An aspartate sits on an exposed strand of our target, right beside an arginine and surrounded by other acidic side chains. The target is a PRC-barrel domain containing protein from unclassified Halobacteriales, and the binder is a nanobody.

Target sequence: MLEESDEGKTVLRADDEQVGTIDRVEHGTAYIDAEEGLLEGLKSMLGDEGDGTYSLVGTDVEEITDEEVRLRRKE

Starting nanobody: QVQLQESGGGLVQAGGSLRLSCAASGISISGQRLAWYRQTPGKQRERIAIIWRNGRKFYVDSVKGRFTISRDDAKNTMYLQMNSLIPEDTAVYYCNLRDYEGIYANDFWGRGTQVTVSS

Modelled complex:
């Protein structure tokens, strides 16, 4: 699902808040370049990889468009 | 040793154009995210353009439509074409290479090149 072609896409929360950008995709895991000041909000929604690094995998994603990756609401 | 060296800066009249280059040595730019930043005195360094390894580009609104980032992986060089320059574009311009080691990103920076746009 998540691929190298998704690098550079905008990451949106389910409520349309932009939280960052796909910076790199490796083996189906996307690493996020988070918006300044939104890092803590991103931590509450995504897995914290430790050391402040944030990632998402296909099960985190509701929809991928040409320009955006929309995250699922956290259950 | 990784080095990034910017060139192409200088003095230009408003409305003019410049092309900045960033030559890398000690590391290949192939497969890496590249960016241009700029900084004016007393302000934080601003990321103005990004190019990912897949060729996708991002620009901040203040330069969109006027600036073009590009890469030539065979020459190990990134470029910033700057058109329709205005005095507000006056800054030191830095190139950035983001190299990934697993989940960790390592940023490398050039020394900067001055661009001065006269009215």
């Amino acid at each position: 699902m998540l691929e190298e072609s998704d690098e550079g896409k905008t990451v949106l929360r389910a409520d349309d808040e932009q939280v960052g950008t796909i910076d790199r995709v490796e083996h189906g895991t996307a690493y996020i370049d988070a918006e300044e000041g939104l890092l803590e909000g991103l931590k509450s929604m995504l897995g914290d990889e430790g050391d402040g690094t944030y990632s998402l995998v296909g099960t985190d994603v509701e929809e991928i468009t040409d320009e955006e990756v929309r995250l699922r609401r956290k259950e | 040793q990784v080095q990034l060296q910017e060139s192409g800066g200088g003095l230009v009249q408003a409305g003019g154009s410049l092309r900045l280059s960033c030559a890398a040595s000690g590391i290949s730019i192939s497969g890496q995210r590249l960016a241009w930043y700029r900084q004016t005195p007393g302000k934080q360094r601003e990321r103005i353009a990004i190019i990912w390894r897949n060729g996708r580009k991002f620009y901040v609104d203040s330069v969109k439509g006027r600036f073009t980032i590009s890469r030539d992986d065979a020459k190990n060089t990134m470029y910033l074409q700057m058109n329709s320059l205005i005095p507000e574009d006056t800054a030191v311009y830095y190139c950035n290479l983001r190299d990934y080691e697993g989940i960790y990103a390592n940023d490398f920076w050039g020394r900067g090149t001055q661009v001065t746009v006269s009215s």

Numbering runs sequentially along each chain, not by an antibody scheme. Everything here is computed rather than measured: the structures are models, and each shift in binding reflects how a structure predictor rates that variant's interface.

That aspartate is the target's Asp23. At the start, the nanobody meets it with Arg33 from CDR1, Trp52 from CDR2, and Arg98 and Tyr100 from CDR3, while framework Arg47 pairs with the target's nearby Asp33. Each trial alters the nanobody, starting from the best design so far and being compared with it.

We begin in CDR3 with Arg98Ile and Tyr104Ala. Arg98 forms salt bridges with the target's Asp23 and Asp33, and Tyr104 rests against its Asp51. Predicted affinity is much lower, and the model finds no reliable binding arrangement. Isoleucine cannot pair with a carboxylate, which is a plausible cause, although the tyrosine ring disappears at the same time.

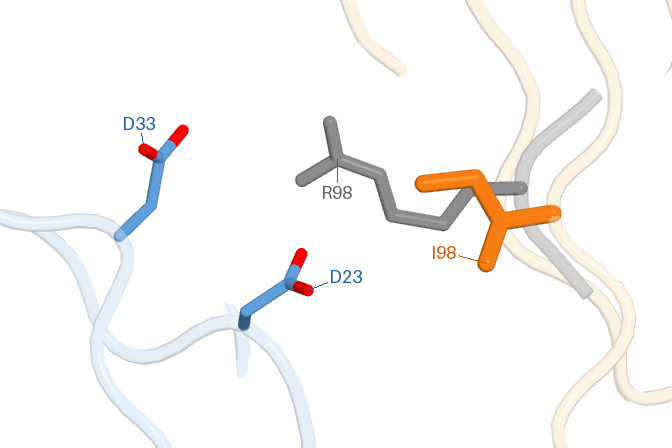
Arg98Ile with the target's Asp23 and Asp33, showing the old side chain in gray, the new one in orange and target residues in blue. In every panel, a dashed line is a polar contact in that particular model; the text goes by what most predictions agree on, which may be fewer bonds.

Trial 2 combines Arg56Leu, Arg98Val and Tyr104Gln, revisiting both CDR3 positions. Arg56, in CDR2, hydrogen-bonds to the target's backbone at Ser5, Glu7 and Asp66, lies against Gly8 and the like-charged Lys9, and pairs with Glu67. The set is predicted to be very harmful, and the docking becomes uncertain. Taking two arginines away from an acidic surface probably costs too much.

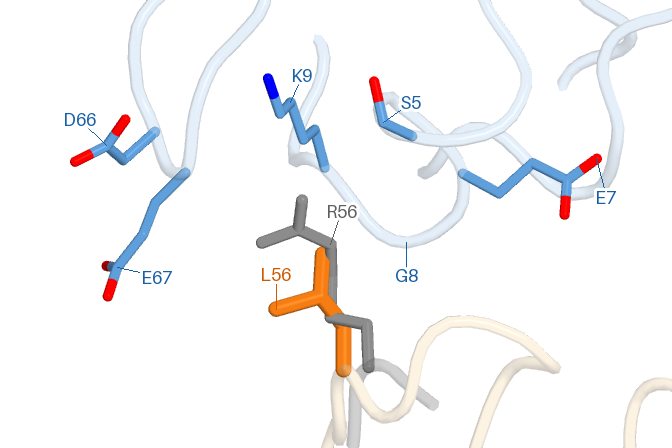
Arg56Leu with the target's Ser5, Glu7, Gly8, Lys9, Asp66 and Glu67.

Next come Asn54Glu, Tyr100Val and Tyr104Arg. Asn54, in CDR2, hydrogen-bonds to the target's backbone at Glu4 and Glu7. Tyr100 hydrogen-bonds to the target's Asp23 and covers both it and Arg24, while Tyr104 contacts Asp51. Predicted affinity falls steeply, with no dependable complex to inspect. Either an acid placed among acids or the loss of the rings could be responsible.

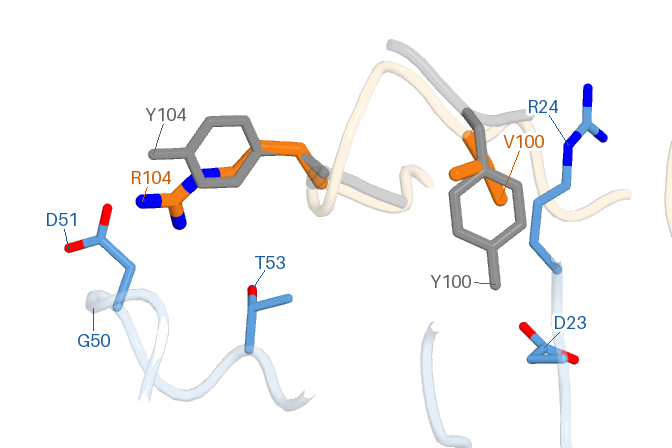
Tyr104Arg and Tyr100Val laid onto the earlier design's pose, with the target's Asp23, Arg24, Asp51 and Thr53.

Trial 4 makes one change, Arg53Ser. This CDR2 arginine forms salt bridges with the target's Glu4, Glu7 and Glu26, hydrogen-bonds to the backbone of Val25, and lies against Arg24 despite their shared charge. Predicted affinity is lower, and the placement is unreliable. Serine is short and neutral, so it presumably cannot tie those glutamates together.

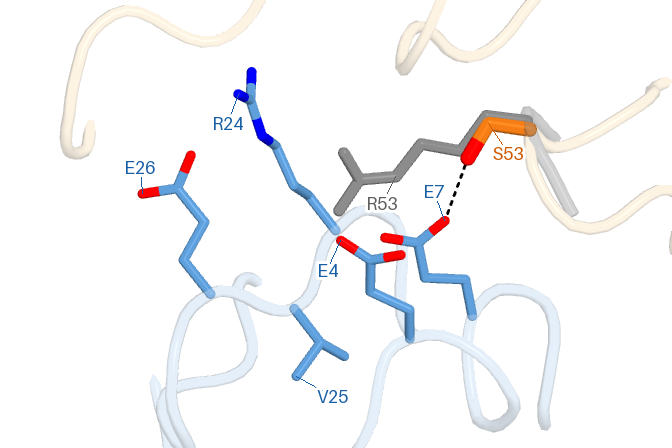
Arg53Ser with the target's Glu4, Glu7, Arg24, Val25 and Glu26.

Further along CDR2, Phe58Leu replaces a residue with no consistent target contact. The change is predicted to be helpful, and we carry it forward. Leucine only grazes the target's Thr21, which does little to explain the gain.

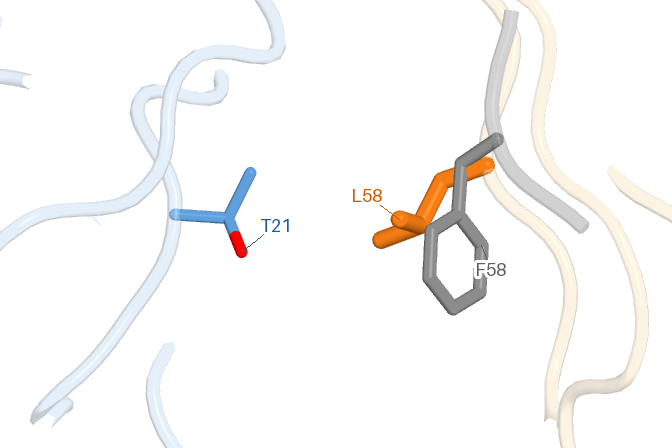
Phe58Leu with the target's Thr21.

Trial 6 pairs Gln32His in CDR1 with Ile103Pro in CDR3. Gln32 brushes the target's Arg24, and Ile103 sits against its Tyr31. Predicted affinity is higher, so both changes stay. His32 remains a glancing contact, while Pro103 touches the target's Glu49 as well as Tyr31. The nanobody's Tyr100 now reaches Tyr31 too, and Tyr104 regains its starting contact with Asp51. Proline restricts the backbone and may settle the loop, but we cannot separate its effect from the histidine's.

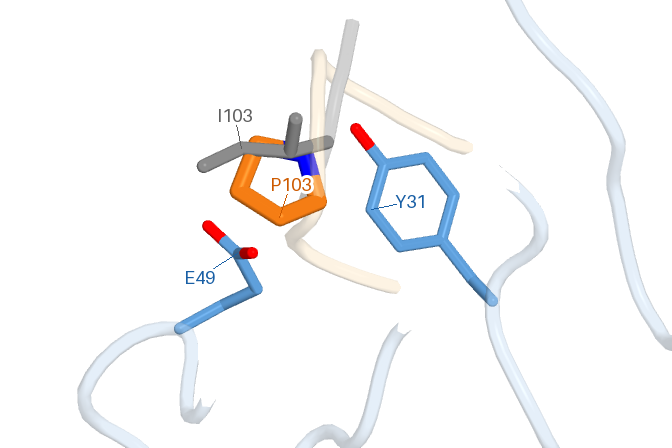
Ile103Pro with the target's Tyr31 and Glu49.

With Arg53Asp, we return to the arginine that bridges the target's Glu4, Glu7 and Glu26. Reversing its charge is predicted to be severely harmful, and no convincing complex emerges. The likely reason is that aspartate both gives up the salt bridges and repels the former partners.

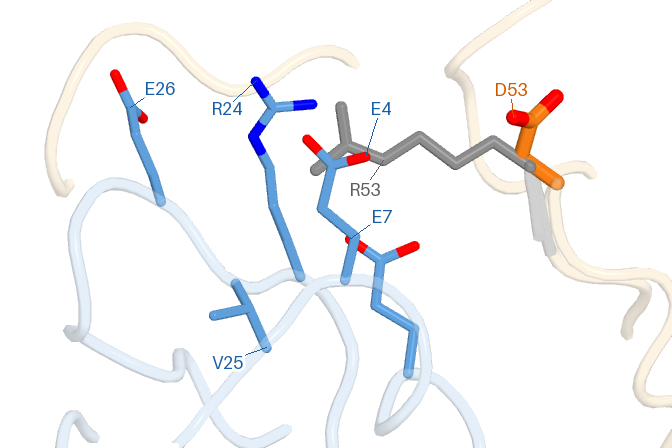
Arg53Asp with the target's Glu4, Glu7, Arg24, Val25 and Glu26.

Next door, Asn54Gly removes the side chain of the residue that hydrogen-bonds to the target's backbone at Glu4 and Glu7. This is predicted to be harmless, though it brings no gain and asparagine stays. Glycine makes no lasting contact, so those bonds appear dispensable, or perhaps glycine's ease in a turn makes up for them.

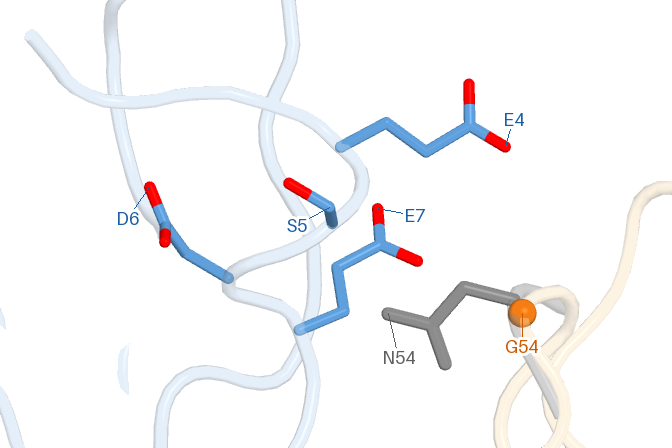
Asn54Gly with the target's Glu4, Ser5, Asp6 and Glu7.

Trial 9 brings together Gly31Glu, Arg56Leu and Tyr100Phe. Gly31, in CDR1, bonds through its backbone to the target's Arg24. Arg56 holds the target's backbone and Glu67, and Tyr100 hydrogen-bonds to its Asp23. Predicted affinity drops sharply, and the model cannot place the nanobody with confidence. The variant gains an acid and loses a positive charge and a hydroxyl, any of which might matter on this surface.

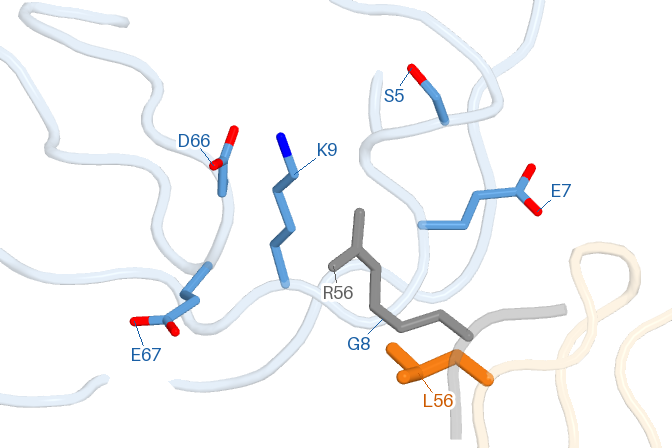
Arg56Leu with the target's Ser5, Glu7, Gly8, Lys9, Asp66 and Glu67.

Then we have Tyr100Arg, Pro103Ile and Ala105Val, all in CDR3. Tyr100 lies across the target's Asp23, Arg24 and Tyr31, Pro103 meets Tyr31 and Glu49, and Ala105 has no regular partner. Predicted affinity is about the same, and the set is not kept. Arg100 covers the same residues and forms a salt bridge with Asp23, plausibly standing in for the tyrosine's hydrogen bond. Ile103 contacts the target's Tyr31 and Thr53, Val105 stays out of the interface, and the nanobody's Tyr104 leaves Asp51.

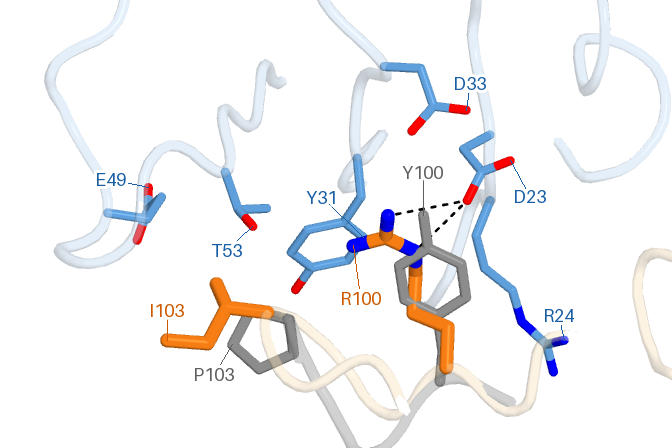
Tyr100Arg and Pro103Ile with the target's Asp23, Arg24, Tyr31, Asp33, Glu49 and Thr53.

Trial 11 is Gly31Leu, at the residue whose backbone bonds to the target's Arg24. The extra bulk is predicted to be harmless, but without an improvement glycine remains. Leucine preserves the bond, as a main-chain interaction would allow. The nanobody's Tyr104 again loses the target's Asp51, suggesting that this contact contributes little.

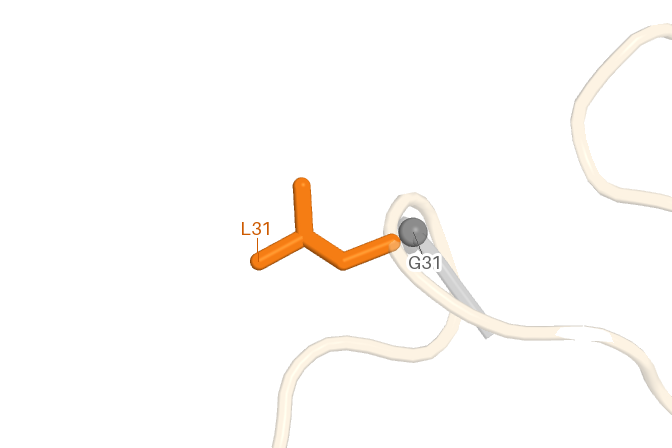
Gly31Leu, with no target residue close enough to be drawn.

Now consider Arg56Asp, at the arginine that links the target's Glu67 with the backbone of Ser5, Glu7 and Asp66. Predicted affinity is far lower, and no trustworthy arrangement is found. Arginine can donate hydrogen bonds in several directions, whereas aspartate's side chain accepts them and would probably repel Glu67. The target's neighboring Lys9 is apparently no compensation.

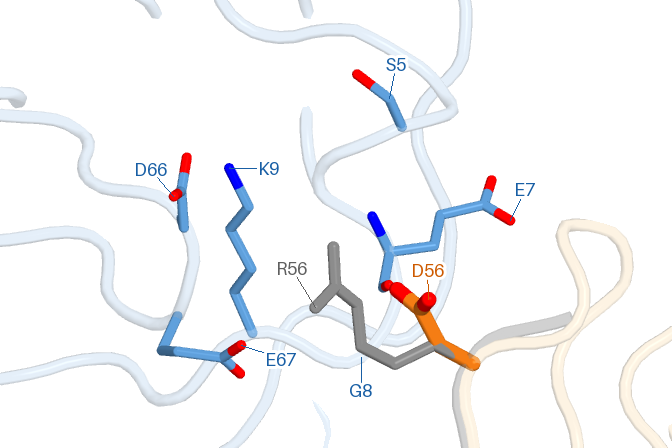
Arg56Asp laid onto the earlier design's pose, with the target's Ser5, Glu7, Gly8, Lys9, Asp66 and Glu67.

Trial 13 joins Arg53Ser, Leu58Ala and Tyr104His. Arg53 engages the target's glutamate cluster, Leu58 has no persistent contact in this design, and Tyr104 leans on the target's Asp51. Together they are predicted to be strongly harmful. Ser53 manages a hydrogen bond to Glu7, but the salt bridges are gone, and the nanobody's Trp52 loses its bond to the backbone of Asp23. Ala58 finds no partner and His104 skims Asp51. Since Arg53Ser lowered predicted affinity alone, it is the leading suspect.

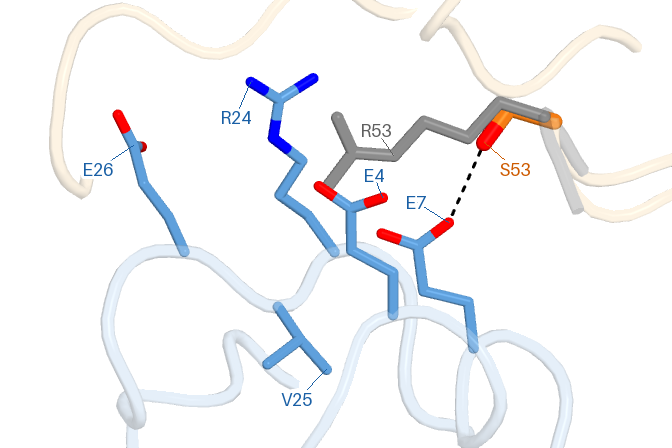
Arg53Ser with the target's Glu4, Glu7, Arg24, Val25 and Glu26.

Arg33Lys, Arg53Tyr and Pro103Tyr alter one residue in each CDR. The nanobody's Arg33 pairs with the target's Asp23 and Asp33, Arg53 with the glutamates, and Pro103 rests on Tyr31 and Glu49. Here predicted affinity is much lower, and the binding mode is unresolved. Losing the charge at position 53 could account for much of that, so we cannot say whether lysine would serve at position 33.

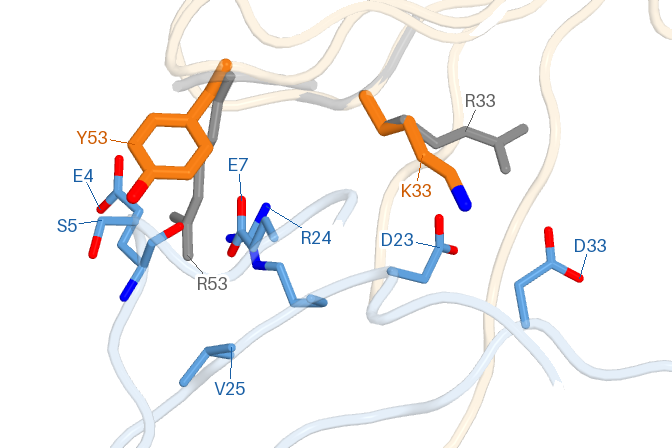
Arg53Tyr and Arg33Lys laid onto the earlier design's pose, with the target's Glu4, Glu7, Asp23, Arg24 and Asp33.

Trial 15 combines Lys57Thr in CDR2 with Asp99Val and Tyr104His in CDR3. Neither Lys57 nor Asp99 contacts the target consistently, and Tyr104 lies on its Asp51. The combination is predicted to be helpful and becomes the best design so far. Thr57 and Val99 also lack partners, and His104 only brushes the target's Glu49 and Asp51. The contacts do not explain the gain, though removing an acid beside Arg98 might play a part.

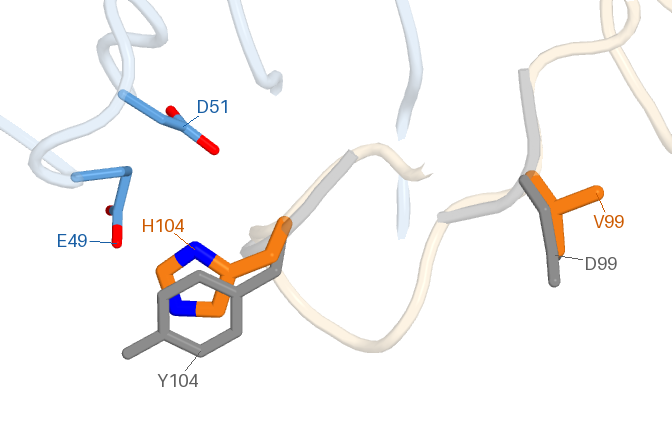
Tyr104His and Asp99Val with the target's Glu49 and Asp51.

Next are Arg53Asn and Tyr100Glu, replacing the partner of the target's glutamate cluster and the ring that hydrogen-bonds to its Asp23. Predicted affinity plunges, leaving no credible docking. Asparagine offers the glutamates no positive charge, and Glu100 would bring a negative one close to Asp23, so both may contribute.

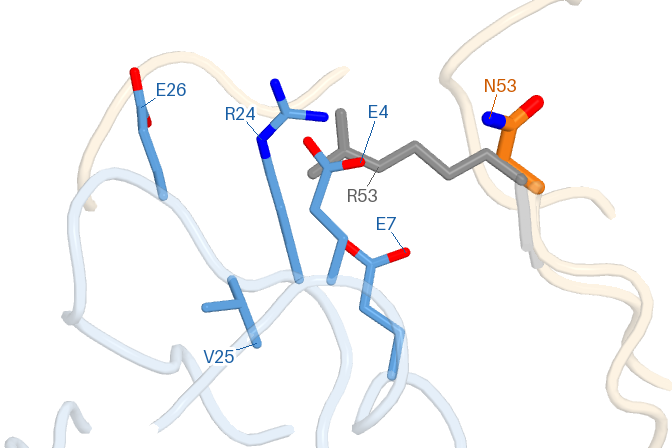
Arg53Asn with the target's Glu4, Glu7, Arg24, Val25 and Glu26.

Trial 17 makes Arg98Lys, Tyr100Leu and Pro103Ala. Arg98 bridges the target's Asp23 and Asp33, Tyr100 bonds to Asp23 and covers Arg24 and Tyr31, and Pro103 touches Tyr31 and Glu49. These changes are predicted to be very harmful. Lys98 pairs with Asp23 alone, Leu100 trades the hydrogen bond to Asp23 for a backbone bond to Arg24, and neither Leu100 nor Ala103 reaches Tyr31. Elsewhere, the nanobody's Trp52 shifts its backbone bond from Asp23 to Ile22, and Arg53 loses Glu26. Similar charge and greasiness seem insufficient when the shapes differ.

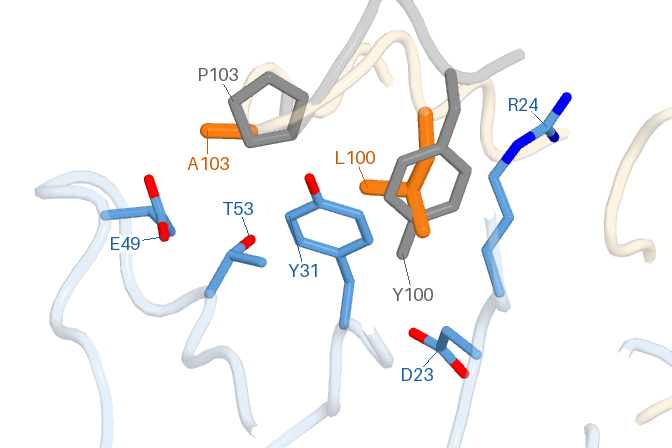
Tyr100Leu and Pro103Ala with the target's Asp23, Arg24, Tyr31, Glu49 and Thr53.

Arg53Ser now comes with Asn106Thr. Arg53 still spans the target's glutamates, while Asn106, in CDR3, has no stable contact. The pair leaves predicted affinity far lower. Ser53 scarcely reaches the target's Glu7, and Thr106 has no partner. The nanobody's Trp52 again moves its bond from the backbone of Asp23 to Ile22, and Asn54 gains one to the backbone of Ser5. These adjustments apparently cannot replace the salt bridges.

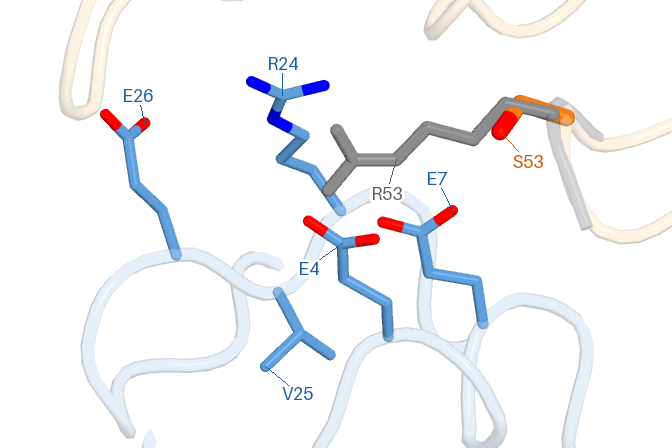
Arg53Ser with the target's Glu4, Glu7, Arg24, Val25 and Glu26.

Trial 19 takes Tyr100Arg, Pro103Ile and His104Tyr. Tyr100 covers the target's Asp23, Arg24 and Tyr31, Pro103 meets Tyr31 and Glu49, and His104 grazes Glu49 and Asp51. Predicted affinity is lower. Arg100 forms a salt bridge with Asp23 and lies on Arg24 and Tyr31, Ile103 keeps the proline's partners, and Tyr104 makes no sustained contact. The first two changes were tolerated in trial 10, so position 104 or the altered background may matter, but the contacts give no clear answer.

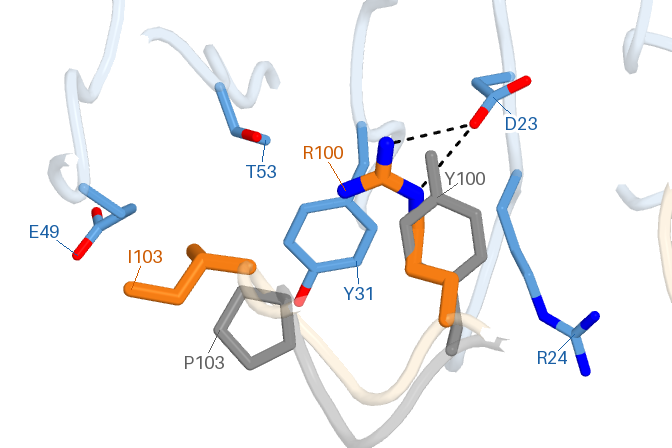
Tyr100Arg and Pro103Ile with the target's Asp23, Arg24, Tyr31, Glu49 and Thr53.

The best design overall is therefore the one from trial 15, carrying Gln32His, Lys57Thr, Phe58Leu, Asp99Val, Ile103Pro and Tyr104His. Its predicted affinity is far higher than the starting nanobody's, and its interface is modelled with confidence.

Final nanobody: QVQLQESGGGLVQAGGSLRLSCAASGISISGHRLAWYRQTPGKQRERIAIIWRNGRTLYVDSVKGRFTISRDDAKNTMYLQMNSLIPEDTAVYYCNLRVYEGPHANDFWGRGTQVTVSS

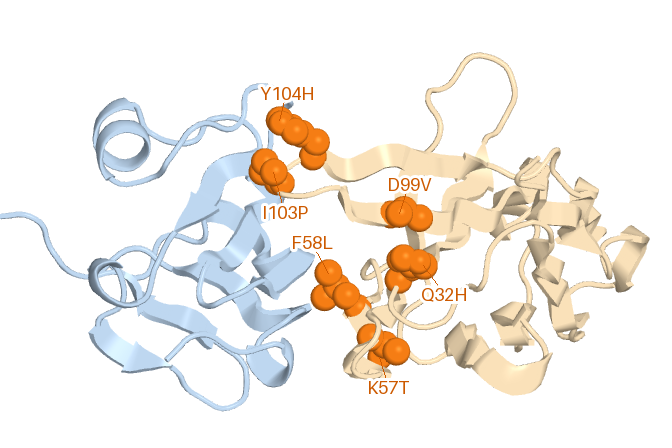
The final complex, with the target in pale blue, the nanobody in pale orange and side chains that differ from the start as orange spheres.

So what does this target want? The predictions favor long, positively charged hydrogen-bond donors facing its acids. The clearest cases are the nanobody's Arg53, against the target's Glu4, Glu7 and Glu26, and Arg56, against Glu67 and the nearby backbone. Arg33 and Arg98 pair with the target's Asp23 and Asp33, though they were only changed alongside other residues. Arg47 at Asp33 and Trp52 at Asp23 are supported by their contacts alone, having never been varied.

At the nanobody's position 100, the predictions favor a large side chain that can donate a hydrogen bond to the target's Asp23 and cover Arg24 and Tyr31: tyrosine or, in some settings, arginine. Position 103 suits proline, or possibly isoleucine, against that same Tyr31. Positions 31 and 54 tolerate at least leucine and glycine respectively, and the predicted gains come from changes around the edge, including leucine at 58. What the predictions disfavor is trading the central arginines for neutral residues or, above all, setting an acid against this already acidic face.